# Side-chain changes in a nanobody designed against a KTSC domain

The target was a KTSC domain-containing protein from Bacillaceae, possibly a single domain of the full protein, and the binder was a nanobody (VHH).

Target sequence: MTNRSDHVAGATINSVSYDEKTYTLYVKFDNNVTHIFHDIPSHIYVALSSQTVDDREQYYEEKLKGQFRSQIIDPNS

Starting nanobody: QVQLVESGGALVQPGGSLRLSCAASGFISKDDYLRWYRQAPGKEREWVAGMNVRISSTSYEDSVKGRFTISRDDARNTVYLQMNSLKPEDTAVYYCNVLSYLDYWGQGTQVTVSS

Here is the predicted structure of the unmutated complex.
Amino acid sequence: MTNRSDHVAGATINSVSYDEKTYTLYVKFDNNVTHIFHDIPSHIYVALSSQTVDDREQYYEEKLKGQFRSQIIDPNS
Amino acid sequence: QVQLVESGGALVQPGGSLRLSCAASGFISKDDYLRWYRQAPGKEREWVAGMNVRISSTSYEDSVKGRFTISRDDARNTVYLQMNSLKPEDTAVYYCNVLSYLDYWGQGTQVTVSS
Repeated sequence: MTNRSDHVAGATINSVSYDEKTYTLYVKFDNNVTHIFHDIPSHIYVALSSQTVDDREQYYEEKLKGQFRSQIIDPNS
Repeated sequence: QVQLVESGGALVQPGGSLRLSCAASGFISKDDYLRWYRQAPGKEREWVAGMNVRISSTSYEDSVKGRFTISRDDARNTVYLQMNSLKPEDTAVYYCNVLSYLDYWGQGTQVTVSS
């Protein structure tokens, strides 16, 4: 798998990972901020990690942000 | 197609309690996430509470923590919202939502908290 980005930094999603045993979704942004979401059903991860959505950032804002128990890890705070 | 019907909304005095029900016509899968939202006049719809069906974990918006409880009756395919210590700012239309591969929404039930 080749990971390439033609875009320079900003608050865009860099990577998404999911722990199926704990139902925990990790959304890491290009600025190294990580949003951790708890109790996430797996189909949310499937949607974010596949090509089924045209705009991952819009999906994040509409389906995730403020709608699940979550925490933010900001290495610069 | 899944249909959701909310009920239990009423006029209550501040400090009172209500239990809202959300009856689903279709099957709620263990992979679904159950939610309650509310919309006050002139405001955007906002998330209130959620539940992961598989693990029965719950979460709540800060202003309702300790006052509201989401629960589920598996046998009756029904989701509940128990609302205690109601305040005037809780006045809204309350919507049940099932997050599956598609979002399913009910028509809403009106809760009014007024003396």

The site comprised the target's strand residue Y23, loop residues D39 to P41 and G66 to R69, and helical residues S42, H43, I44, V46, Y59, E62 and K63. Numbering is sequential along each chain, not by an antibody scheme. All structures and effects on binding were computed, so they are plausible estimates rather than measurements. Each round altered the incumbent, the best design up to that point.

## Round 1

Modelling of D to N at position 31 with L to F at position 99 placed the variant below the incumbent. In CDR1, D31 had only grazed the target's P41 and H43, while L99 in CDR3 had rested on I44 and hydrogen-bonded through its backbone to H43. The variant had no reliable pose, leaving the cause open.

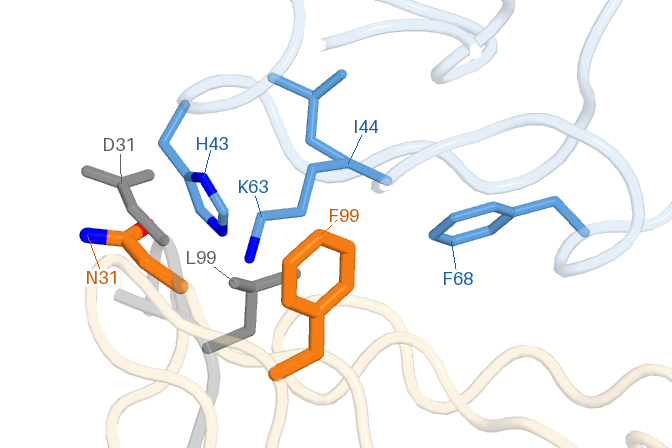
D to N at position 31 and L to F at position 99 near target H43, I44, K63 and F68, with old side chains gray, new ones orange and target residues blue. Throughout, dashed lines are the polar contacts of just the one model drawn; the text follows the consensus of the predictions, so the two can differ.

## Round 2

The binder bearing N to I at position 52 and Y to T at position 101 was predicted to underperform the incumbent. N52 in CDR2 had hydrogen-bonded to the backbone of target D39, and Y101 in CDR3 had lain against H43. Isoleucine cannot make that side-chain bond and threonine offers less surface, but with the pose uncertain, neither change could be singled out.

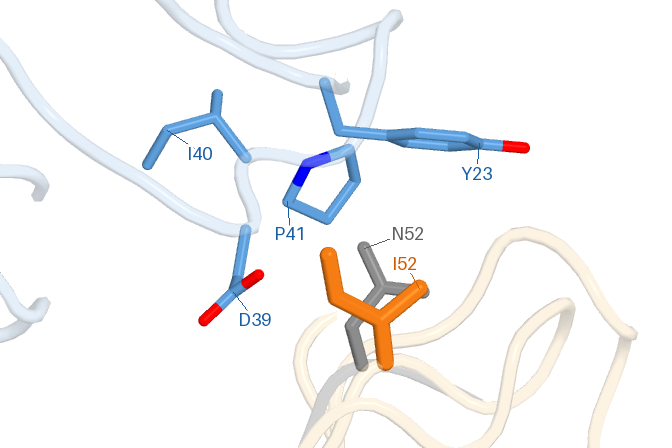
N to I at position 52, with target Y23, D39, I40 and P41.

## Round 3

D to T at position 31 with S to N at position 100 was, by prediction, a severe impairment. Both original residues had only brushed the target's H43, and no dependable pose emerged, so the contacts did not explain the loss.

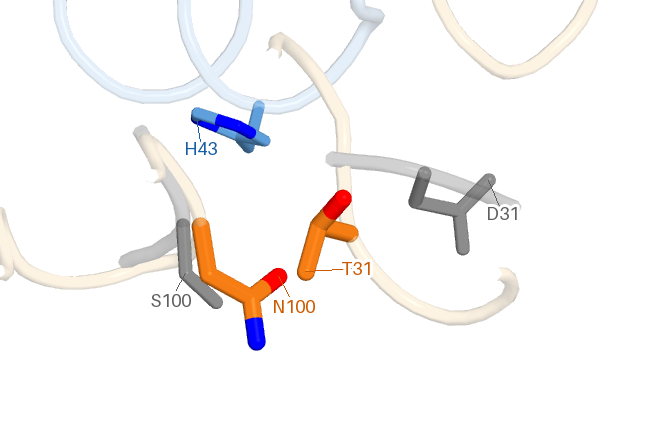
D to T at position 31 and S to N at position 100, laid onto the earlier pose beside target H43.

## Round 4

Y to F at position 33 with R to E at position 54 gave a worse predicted binder. Y33 in CDR1 had sat against the target's P41 and F68, and R54 in CDR2 against Y23. The changes removed a hydroxyl and reversed a charge not far from target D39. Either might have mattered, but the variant could not be placed confidently.

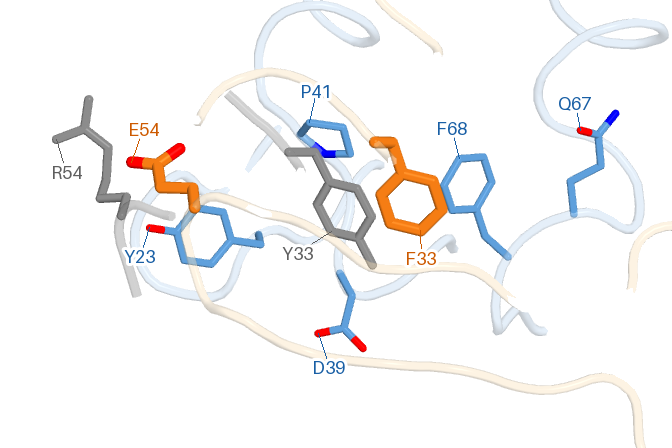
Y to F at position 33 and R to E at position 54, with target Y23, D39, P41, Q67 and F68.

## Round 5

Computation put Y to M at position 33 with S to Q at position 100 below the incumbent. A flexible chain replaced the ring that had met target P41 and F68, and a longer amide replaced the serine near H43. The pose was uncertain and the two effects inseparable.

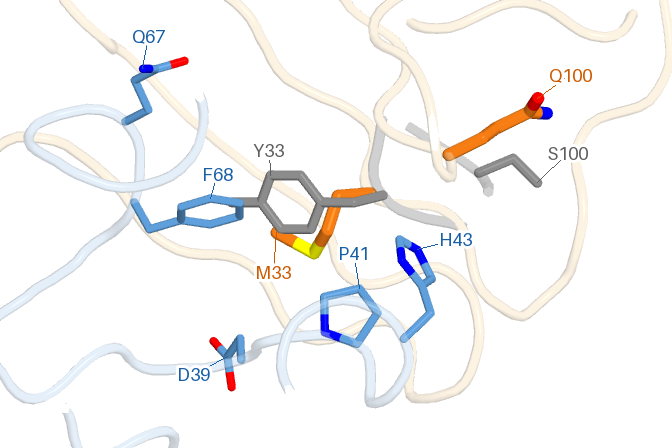
Y to M at position 33 and S to Q at position 100, with target P41, H43 and F68.

## Round 6

The binder bearing Y to H at position 33 fell far short of the incumbent in prediction. No trustworthy pose remained, but this lone change isolated the position. Histidine's smaller, more polar ring was presumably a poor substitute for tyrosine against the target's nonpolar P41 and F68.

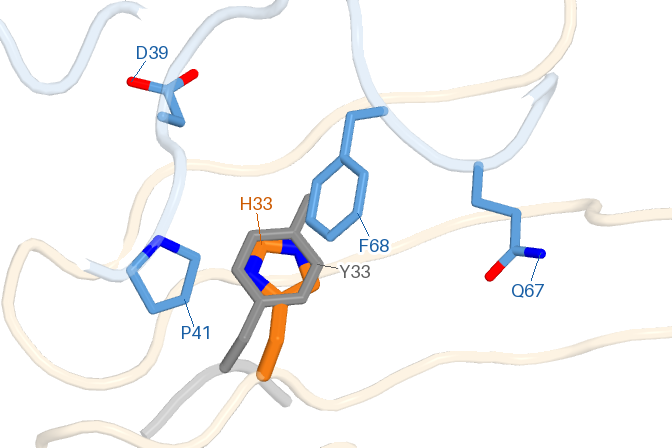
Y to H at position 33, with target D39, P41, Q67 and F68.

## Round 7

R to K at position 35 with L to F at position 99 was a probable improvement, according to the model. In CDR1, K35 gave up arginine's hydrogen bond to target Q67 and lay against F68. F99 kept the backbone bond to H43 and extended leucine's packing from I44 to H43, K63 and F68, suggesting that the broader ring covered this patch more fully. Since F99 had also featured in round 1, its value could not be separated from its partner's. Both changes were carried forward.

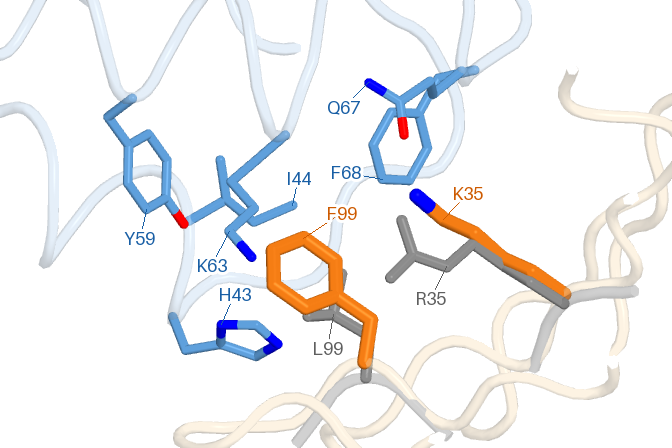
R to K at position 35 and L to F at position 99, with target H43, I44, K63, Q67 and F68.

## Round 8

Y to K at position 101 with D to Y at position 103 made a much worse predicted binder, with no reliable pose. Y101 had by then only skimmed target H43, but D103 in CDR3 had formed a salt bridge with K63. Removing that acid while adding a positive charge nearby plausibly disfavored the approach to the target's lysine.

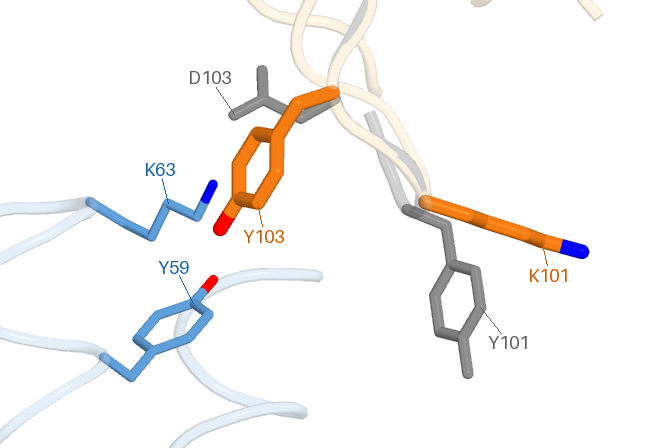
Y to K at position 101 and D to Y at position 103, laid onto the earlier pose beside target Y59 and K63.

## Round 9

Modelling of Y to W at position 33 with F to N at position 99 ranked the variant far below the incumbent. Tryptophan may have crowded the target's P41 and F68, while a small amide could hardly replace phenylalanine across H43, I44, K63 and F68. Without a credible pose, both explanations remained inferences.

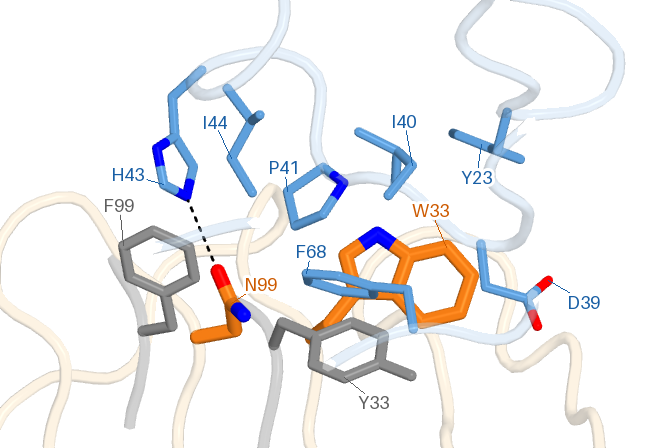
Y to W at position 33 and F to N at position 99, with target P41, H43, I44 and F68.

## Round 10

The binder bearing I to L at position 55 was predicted to trail the incumbent. Leucine preserved this CDR2 position's contact with target Y23 and also reached D39. Elsewhere, K35 gained a hydrogen bond to Q67, and framework W47 lost contact with F68. These mixed shifts did not clearly account for the decline.

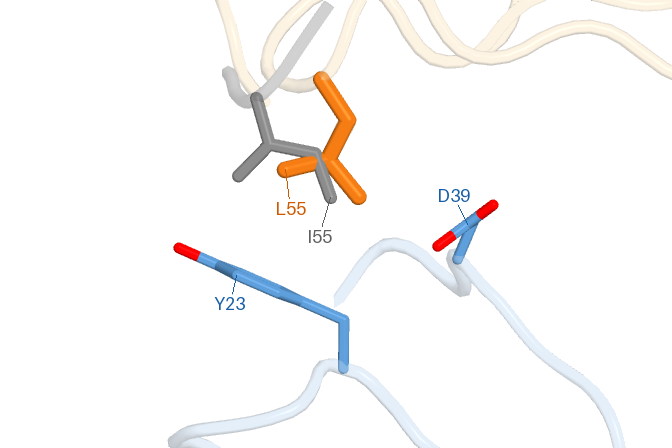
I to L at position 55, with target Y23 and D39.

## Round 11

Y to S at position 33 with I to L at position 55 was a large computed impairment, and the pose was unresolved. L55 alone had cost less, which implicated serine, probably because it was too short to span the target's P41 and F68.

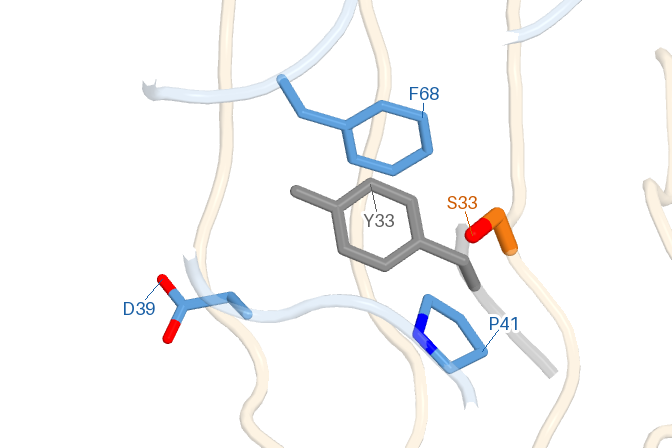
Y to S at position 33, with target D39, P41 and F68.

## Round 12

N to F at position 52 produced a better predicted binder. Asparagine's hydrogen bond to the backbone of target D39 gave way to a ring lying against Y23, D39, I40 and P41, whose largely nonpolar surface apparently repaid the lost bond. The binder's D31 also settled against P41 and hydrogen-bonded to the side chain and backbone of S42, while its W47 and S59 lost contact with F68 and R69, respectively. F52 was retained.

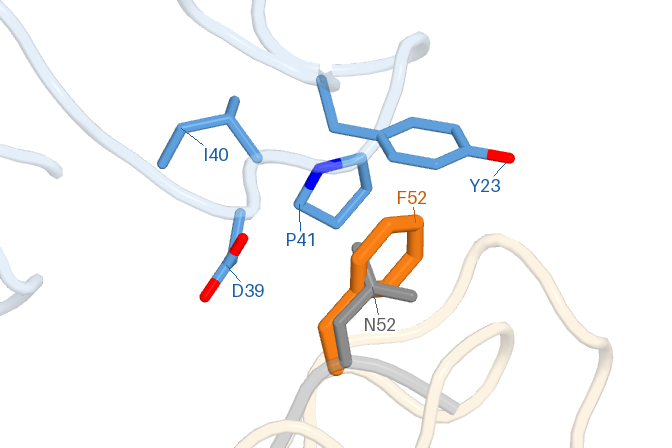
N to F at position 52, with target Y23, D39, I40 and P41.

## Round 13

Computation placed I to V at position 55 with D to E at position 103 level with the incumbent. The smaller valine kept target Y23 but lost D39, and glutamate preserved the salt bridge to K63. The binder's S59 regained R69, and S100 formed a backbone bond to H43. These conservative changes seemed tolerated, but the incumbent stayed.

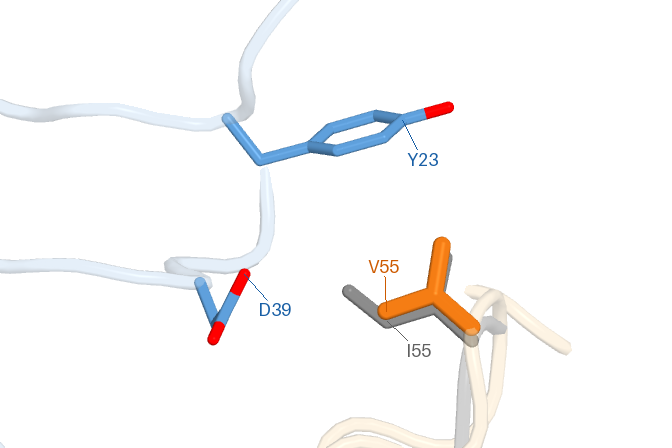
I to V at position 55, with target Y23 and D39.

## Round 14

The binder bearing S to I at position 100 was predicted to fare far worse than the incumbent. Where serine had scarcely met target H43, isoleucine made a backbone hydrogen bond to it, but D31 lost its contact with P41 and both bonds to S42. The bulkier side chain may have shifted the neighboring CDR1 loop.

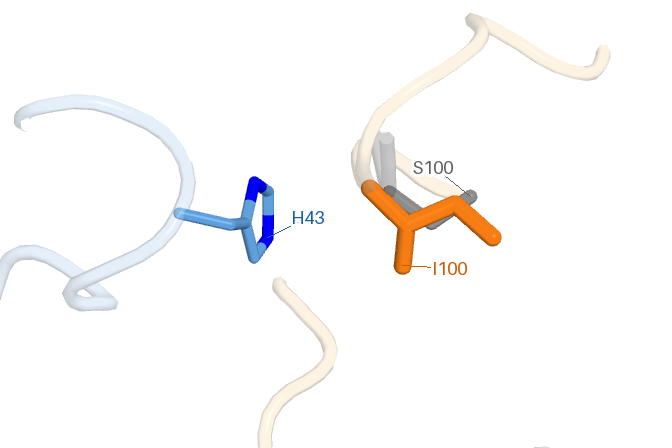
S to I at position 100, with target H43.

## Round 15

K to I at position 35 with F to W at position 52 was a marked impairment in the model, which found no convincing pose. Isoleucine lacked the reach and charge of the lysine beside target F68, and tryptophan may have been too large for the surface from Y23 to P41. Neither change was tested alone.

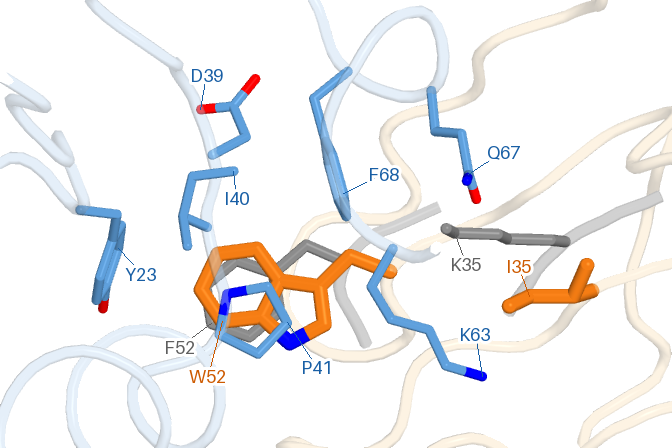
K to I at position 35 and F to W at position 52, with target Y23, D39, P41 and F68.

## Round 16

I to L at position 55 with S to N at position 59 yielded a better predicted binder. L55 touched target Y23 and D39, as isoleucine had. In CDR2, S59 had hardly reached R69, whereas N59 hydrogen-bonded to its backbone and lay against Q67 and F68. Y33 and K35 gained hydrogen bonds to Q67, and F99 reached target Y59. Packing was lost between Y33 and P41, K35 and F68, and Y37 and Q67.

The new contacts and round 10 pointed toward N59 as the source of the gain, but it was never tested alone, and L55 now had F52 nearby. Both changes were kept.

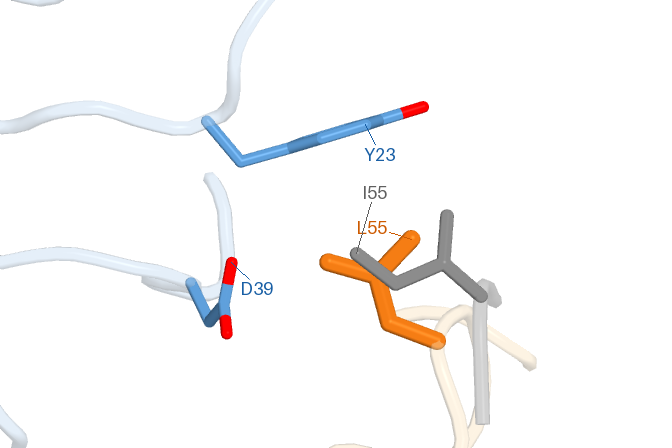
I to L at position 55, with target Y23 and D39.

## What the predictions favored

The best design came from round 16 and carried K35, F52, L55, N59 and F99. It was predicted to bind far better than the start, with a confidently modelled interface.

Final nanobody: QVQLVESGGALVQPGGSLRLSCAASGFISKDDYLKWYRQAPGKEREWVAGMFVRLSSTNYEDSVKGRFTISRDDARNTVYLQMNSLKPEDTAVYYCNVFSYLDYWGQGTQVTVSS

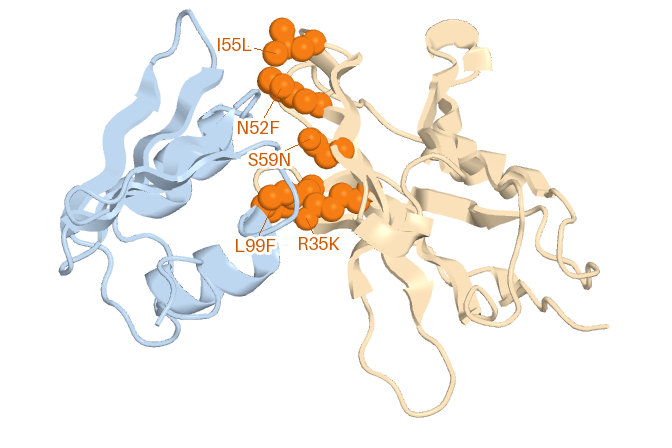
The final complex, with the target pale blue, the binder pale orange and side chains differing from the start as orange spheres.

The predictions favored three aromatic residues on the binder: phenylalanine at 52 against target Y23 and D39 to P41, phenylalanine at 99 against H43, I44, Y59 and K63, and tyrosine at 33 against F68. Around them, the binder's D31 hydrogen-bonded to S42 and H43, and S57 to D39. Y33, K35 and framework Y37 all bonded to target Q67, and N59 to the backbone of R69. An acid at 103 paired with K63, while an aliphatic residue at 55 covered Y23, its best identity apparently depending on context.

The predictions disfavored replacing Y33 or enlarging S100, as every such variant ranked lower. With less certainty, because the changes came in pairs, they also argued against losing the acid at 31 or 103, placing a small polar residue at 99, or using isoleucine or tryptophan at 52.